An exposed β-strand edge poses a particular chemical problem: its backbone offers hydrogen bonds to almost any strand, so recognition must also come from the side chains around it. On the HTH domain-containing protein from Halogeometricum borinquense, such an edge lies beside a helical surface that mixes hydrophobic and charged groups, and a binder has to suit both.

Target sequence: MDPEISAIAGVIDDQCSRCILVQAHEQYMSVSELADRCNVSESTIYRRLDPLREHGLISERKRPEADGHHFTEFRTNLDRLSIQITADGFDIEIQRRKPMAERLTDLVEKL

Starting minibinder, 75 residues: MRISVYIKDGQMLIAVTVKPSEDEAWRRKVLDPERKEIENVEIRKEGDEIIYTMIQKSPKGLSRVLRKALKLLGQ

In silico complex, binder last:
């Protein structure tokens, strides 16, 4: 199985990752808000965010706090993920809500 | 065959697009065995393709349909 397809399938298979993607779809969410909405610990949210960022499925922004520190909020970048087979292998298209999101097209066994 | 995953109205959905030659295998190997886990199936035709859009009753049902569809697609 193509490595990127395997990684994306693993994300979709993970209940916490799905919850993050659904909950942050309409608005930016902090880690504490996602942990509350998904009924998991903040450490679990942090661990699941790493692969989502790696595959371009979630966007982040930094928000200043009144005390001069910053915190990070996240919003789902994924609008539609399409997987099909071609003569050269799997073709993966990620339609993102944002302009100029990285598009991954893989016509070879490596992504 | 094409597999699409997307988010609409606070739900994650799977749409599977098959050609007529693929439809029997898709129904027999994936759709029918997982029917108890699917809340709603909308079937639509566009050109010569058939599009199945599915809402799962539980997150595990979505995972099973996706894995079986990927197996059929790649193997």
């Amino acid at each position: 199985m193509d490595p990127e397809i395997s990684a994306i399938a693993g994300v979709i298979d993970d209940q916490c990752s799905r919850c993050i993607l659904v909950q942050a779809h309409e608005q930016y969410m902090s880690v504490s808000e996602l942990a509350d909405r998904c009924n998991v610990s903040e450490s679990t949210i942090y661990r699941r965010l790493d692969p989502l960022r790696e595959h371009g499925l979630i966007s982040e922004r930094k928000r200043p706090e009144a005390d001069g520190h910053h915190f990070t909020e996240f919003r789902t970048n994924l609008d539609r993920l399409s997987i099909q087979i071609t003569a050269d292998g799997f073709d993966i298209e990620i339609q993102r809500r944002k302009p100029m999101a990285e598009r991954l097209t893989d016509l070879v066994e490596k992504l | 065959m094409r597999i699409s995953v997307y988010i609409k109205d606070g739900q994650m959905l799977i749409a599977v697009t098959v050609k007529p030659s693929e439809d029997e295998a898709w129904r027999r190997k994936v759709l029918d065995p997982e029917r108890k886990e699917i809340e709603n199936v909308e079937i639509r035709k566009e050109g010569d393709e058939i599009i199945y859009t599915m809402i799962q009753k539980s997150p595990k049902g979505l995972s099973r349909v996706l894995r079986k569809a990927l197996k059929l697609l790649g193997q």

The binder pairs its first strand with target Leu81 and Ile83, while its second strand and second helix meet the neighbouring surface. All structures and binding effects here are computed, not measured. Each variant is compared with its parent, the best design up to that point.

## Variant 1: Y6L

Tyr6, on the binder's first strand, rests against target Arg80. Provided Y6L is present, the binder's hold is predicted to tighten, and this variant becomes the parent. Leu6 still meets Arg80, and only small shifts occur elsewhere, so the contacts do not explain the gain.

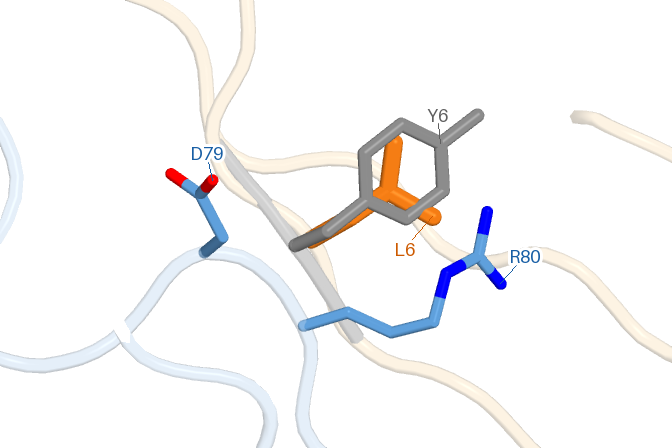
Y6L beside target Asp79 and Arg80, with the old side chain gray, the new one orange and target residues blue. Here and below, any dashes link polar atoms that lie close in one sampled model; the discussion ignores those that don't recur across predictions.

## Variant 2: L62W

Leu62, on the binder's second helix, only grazes target Ile12 and Arg18. The takeaway for L62W is that predicted binding improves, and the edit is kept. Trp62 lies against both residues, probably because its broad ring spans the gap to the isoleucine and offers a flat face to the arginine.

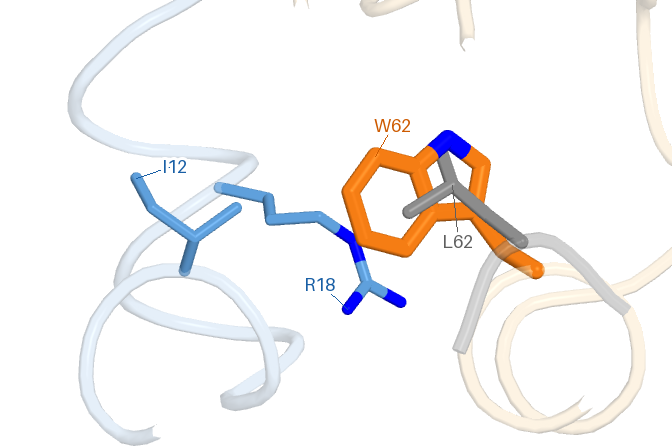
L62W with target Ile12 and Arg18.

## Variant 3: M1I and P59N

The binder's terminal Met1 brushes target Ile83, Gln84 and Ile85. In its second helix, Pro59 touches target Gln15 and hydrogen-bonds through its backbone to Arg18. With M1I and P59N in place, predicted binding falls, and the parent stands.

Ile1 remains peripheral and Asn59 keeps the same partners, but binder Ser63 loses its hydrogen bond to the backbone of target Asp13. Removing a rigid proline may unsettle the helix, although neither edit is tested alone.

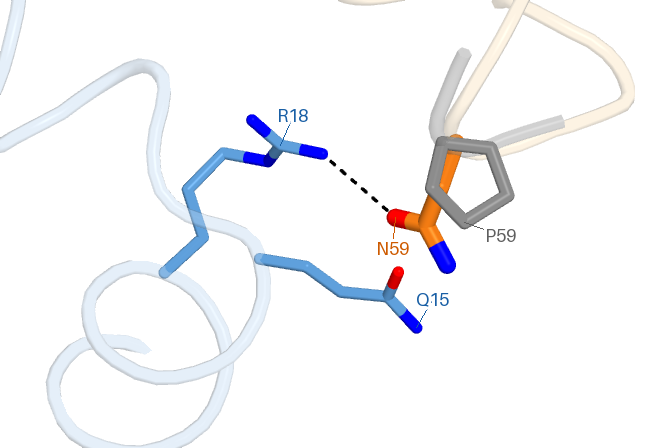
P59N with target Gln15 and Arg18.

## Variant 4: L6F and M12R

Binder Leu6 contacts target Arg80, while Met12, on the binder's second strand, nestles among target Arg18, Leu21 and Val22. When L6F and M12R are both present, the modelled hold loosens drastically, and the pair is dropped.

The binder can no longer be placed reliably, so its new contacts are unknown. A positive charge between hydrophobic groups and another arginine is a plausible cause, but this variant cannot separate the edits.

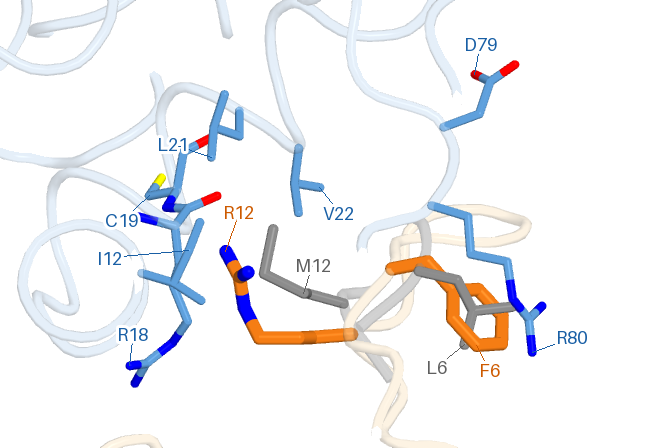
M12R and L6F laid onto the parent's pose, with target residues including Arg18, Leu21, Val22 and Arg80.

## Variant 5: L73D

Leu73, near the end of the binder's second helix, sits against target Ile83, Gln84, Ile85 and Phe90. For L73D, the prediction is that binding deteriorates sharply, so leucine stays. Asp73 finds no lasting partner, and hydrogen bonds to the backbone of target Asp13 and Asp79 disappear. A carboxylate is costly to take out of water, and this largely nonpolar patch probably offers little in return.

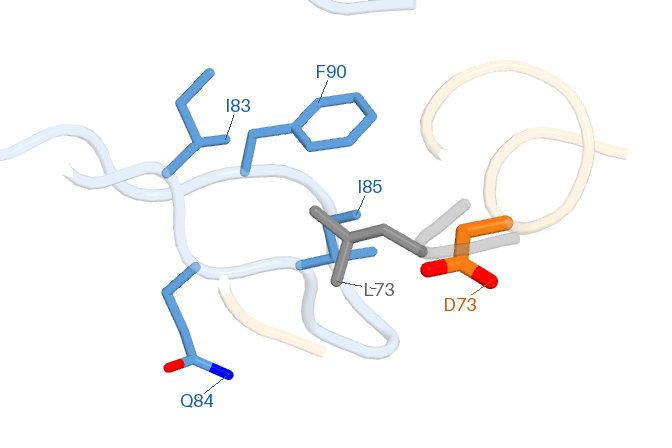
L73D with target Ile83, Gln84, Ile85 and Phe90.

## Variant 6: K8E and K60E

Neither Lys8 on the binder's first strand nor Lys60 on its second helix has a persistent target contact. With K8E and K60E in place, predicted binding stays about level, and the parent is retained. The glutamates also stay clear of the target, which likely explains why reversing both charges matters so little.

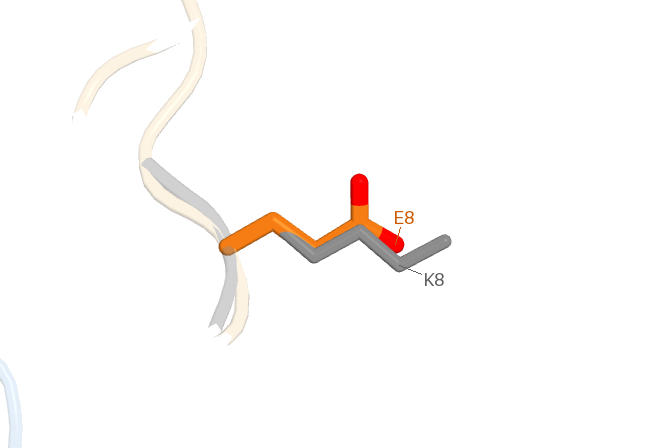
K8E, with no target residue near enough to be drawn.

## Variant 7: S63G and L73I

Ser63, in the binder's second helix, hydrogen-bonds to the backbone and side chain of target Asp13, while binder Leu73 covers the patch around target Phe90. Given S63G and L73I together, the hold is expected to loosen, and neither is kept.

Gly63 scarcely reaches Asp13, and Ile73 retains target Gln84 and Ile85 but loses Ile83 and Phe90. The missing hydroxyl, the altered branching or both could be responsible.

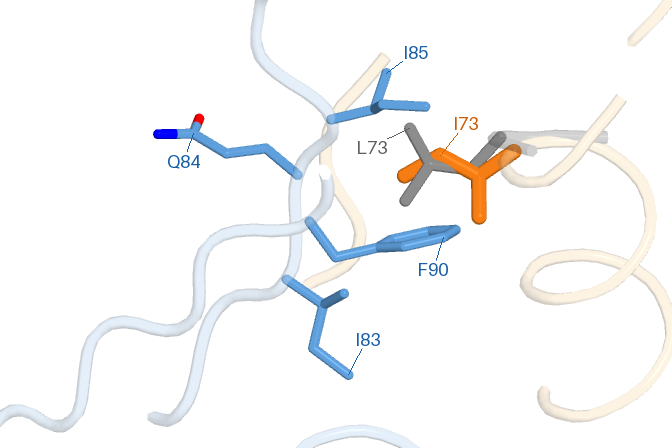
L73I with target Ile83, Gln84, Ile85 and Phe90.

## Variant 8: S63K

Here binder Ser63, the hydrogen-bond partner of target Asp13, changes alone. The takeaway for S63K is that computed binding deteriorates, so serine stays. Lys63 leans on Asp13 without forming a salt bridge, and binder Pro59 loses its backbone bond to target Arg18. A short, well-placed hydroxyl seems to suit this spot better than a long chain of complementary charge.

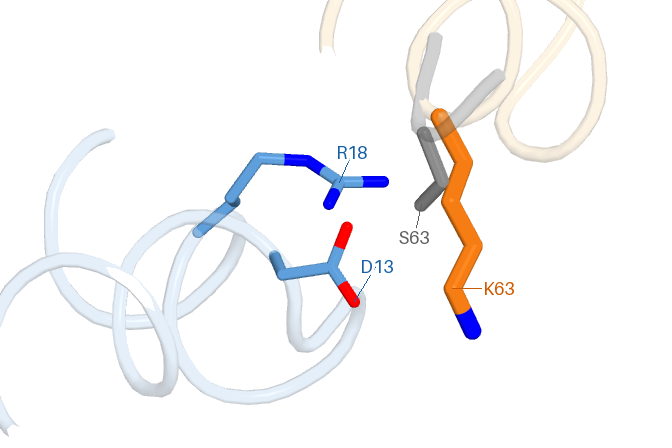
S63K with target Asp13 and Arg18.

## Variant 9: L70A

Leu70 projects from the binder's second helix onto target Ile83. With L70A in place, predicted binding falls, and the edit is set aside. Ala70 meets target Phe90 instead. The binder's N-terminus gains hydrogen bonds, but its helix loses contacts with target Gln15, Arg18 and the Asp13 backbone. This suggests that the bulk of leucine helps seat the whole helix.

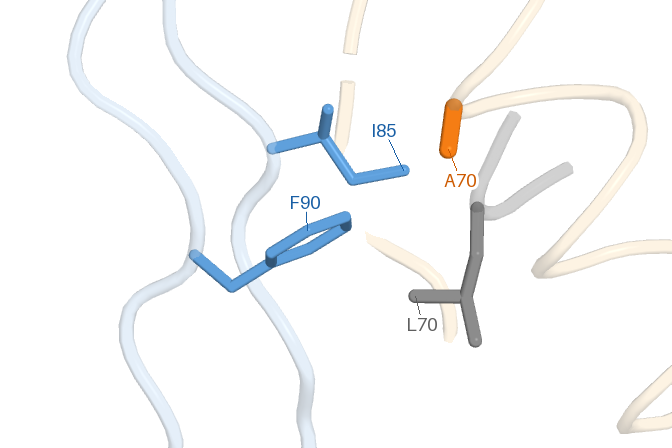
L70A with target Ile85 and Phe90, the parent laid onto the variant's pose.

## Variant 10: A15T and R67S

Ala15, on the binder's second strand, has no regular target partner, whereas Arg67 on its second helix forms a salt bridge with target Asp13. Provided A15T and R67S are present, the modelled hold loosens, so the parent stands. Thr15 just brushes target Arg80, and Ser67 makes no stable contact. The lost salt bridge is the likelier cause, though a cost from threonine cannot be excluded.

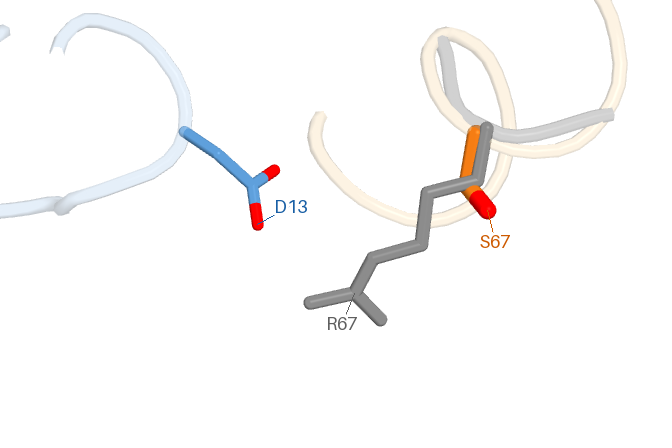
R67S with target Asp13.

## Variant 11: L6F and L66F

Binder Leu6 lies against target Arg80, and Leu66, midway along the binder's second helix, only skims target Ala9. For L6F with L66F, the prediction is that binding improves, and both edits enter the parent.

Phe6 keeps the Arg80 contact, while Phe66 spreads across target Ala9, Ile12 and Asp13. Binder Val5 and Arg67 also gain packing, although binder Ile7 loses its backbone bond to target Asp79. Fuller coverage of the target helix may explain the gain, but neither edit can be credited alone. Since Phe6 is tolerated here, M12R becomes the stronger suspect in variant 4.

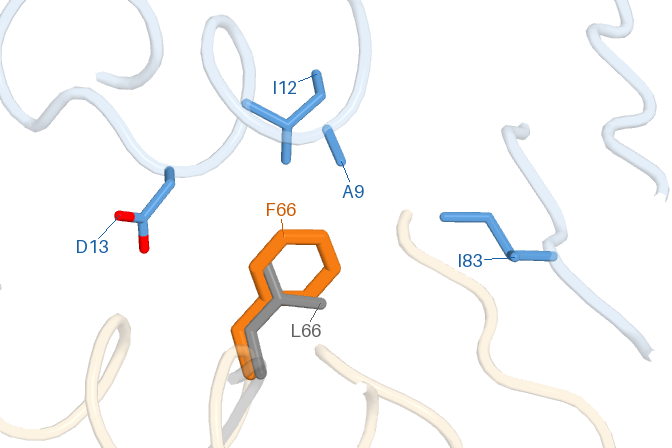
L66F with target Ala9, Ile12, Asp13 and Ile83.

## Variant 12: W62F

Binder Trp62 covers target Ile12 and Arg18. With W62F in place, computed binding stays roughly level, and the parent keeps tryptophan. Phe62 reaches the same residues, which suggests that either aromatic ring can supply the surface that leucine lacks.

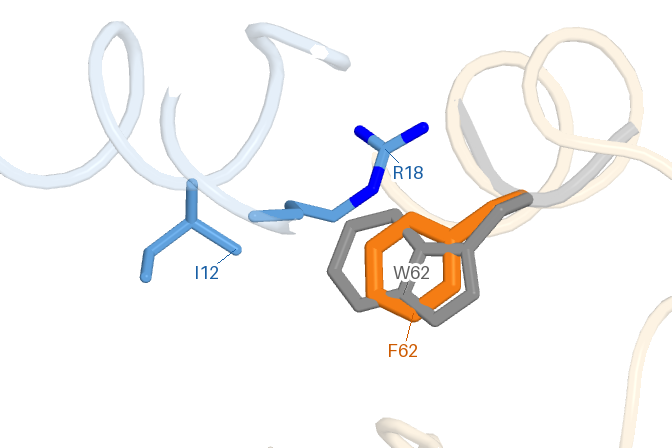
W62F with target Ile12 and Arg18.

## Variant 13: M1H and L73W

Binder Met1 lightly touches the target strand from Ile83 to Ile85, and binder Leu73 presses on that stretch and on Phe90. When M1H and L73W are present, the hold is predicted to loosen greatly, and both are discarded.

His1 gains backbone hydrogen bonds with target Gln84 and Ile85, and packs against the latter. Trp73 loses Gln84, while binder Arg2 and Val5 lose their packing on target Gln84 and Ile12, respectively. The indole may be too large for the patch, though the edits are not separated. Added hydrogen bonds evidently do not guarantee a better prediction.

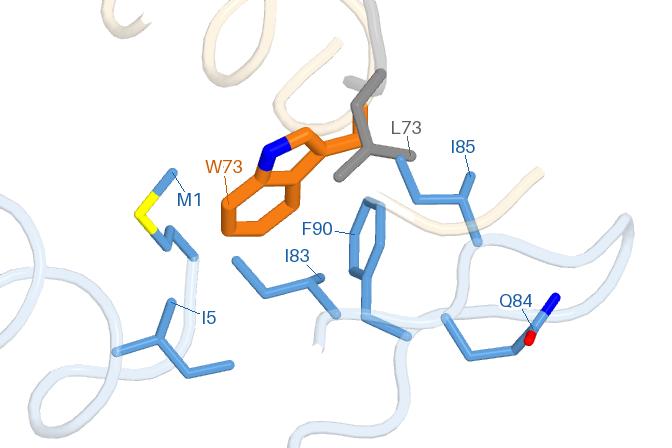
L73W with target residues including Ile83, Gln84, Ile85 and Phe90.

## Variant 14: I7P

Ile7, on the binder's first strand, contacts target Leu21, Val22 and His25. The takeaway for I7P is that predicted binding holds about steady, and the parent is unchanged. Pro7 keeps Val22 and His25 but gives up Leu21. Proline often disrupts strands, and it may be tolerated because this position no longer pairs with the target backbone in the parent.

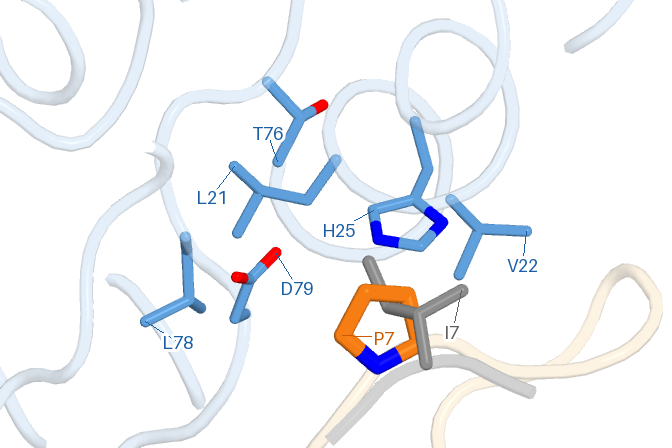
I7P with target residues including Leu21, Val22, His25 and Asp79.

## Variant 15: I3L

Ile3, on the same binder strand, pairs backbone to backbone with target Ile83. With I3L in place, modelled binding stays essentially level, so isoleucine remains. Leu3 preserves the pairing, as might be expected of a contact made by the main chain.

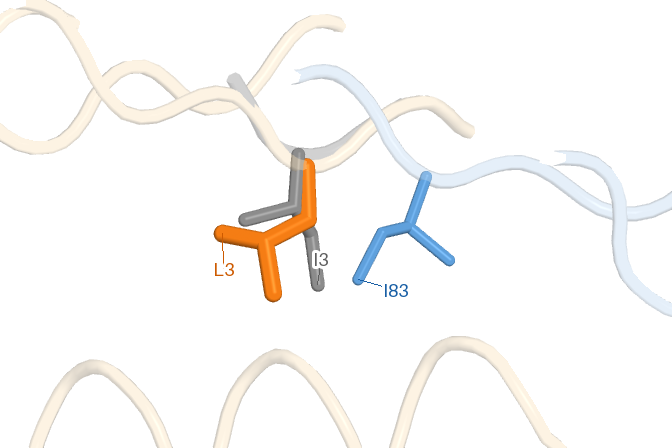
I3L with target Ile83.

## Variant 16: R2K and L70P

Arg2, on the binder's first strand, lies along target Ser82 and Gln84, and binder Leu70 rests on target Ile83. Given R2K and L70P, the predicted hold loosens severely, and neither is kept.

Lys2 makes only glancing contact, Pro70 shifts to target Ile85 and Phe90, and hydrogen bonds to target Ser82, Arg18 and the Asp13 backbone are lost, despite new ones at the binder's N-terminus. Proline lacks the amide hydrogen that a helix relies on and may distort this one, although R2K could also contribute.

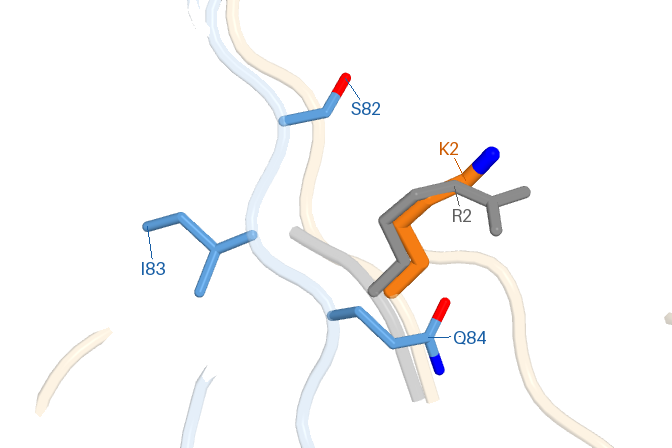
R2K with target Ser82, Ile83 and Gln84.

## What the target asks of a binder

The best design is variant 11, which differs from the start by Y6F (by way of leucine), L62W and L66F. It is predicted to bind far better than the start, and its interface is modelled with confidence.

Final sequence: MRISVFIKDGQMLIAVTVKPSEDEAWRRKVLDPERKEIENVEIRKEGDEIIYTMIQKSPKGWSRVFRKALKLLGQ

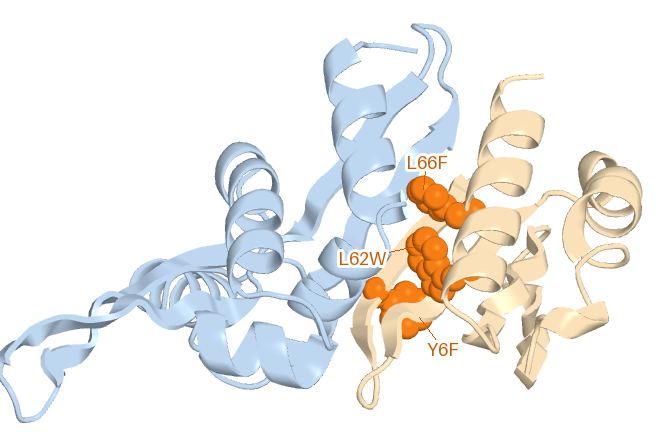
The final complex, with the target pale blue, the binder pale orange and the side chains that differ from the start as orange spheres.

The predictions favor a binder strand that pairs through positions 3 and 5 with target Ile83 and Leu81, with leucine or phenylalanine at position 6 against target Arg80. On the binder's helix, they favor an aromatic ring at 62 and probably at 66, covering target Ile12, and leucines at 70 and 73 for the patch around target Ile83. The preferred partners for target Asp13 are a small hydroxyl at 63 and, less certainly, arginine at 67.

They disfavor aspartate at binder position 73, alanine at 70 and lysine at 63. Paired edits also caution against arginine in place of Met12, proline at 70, isoleucine or tryptophan at 73, and asparagine in place of Pro59. Binder positions 3, 7, 8 and 60 accept the edits tried with little predicted change.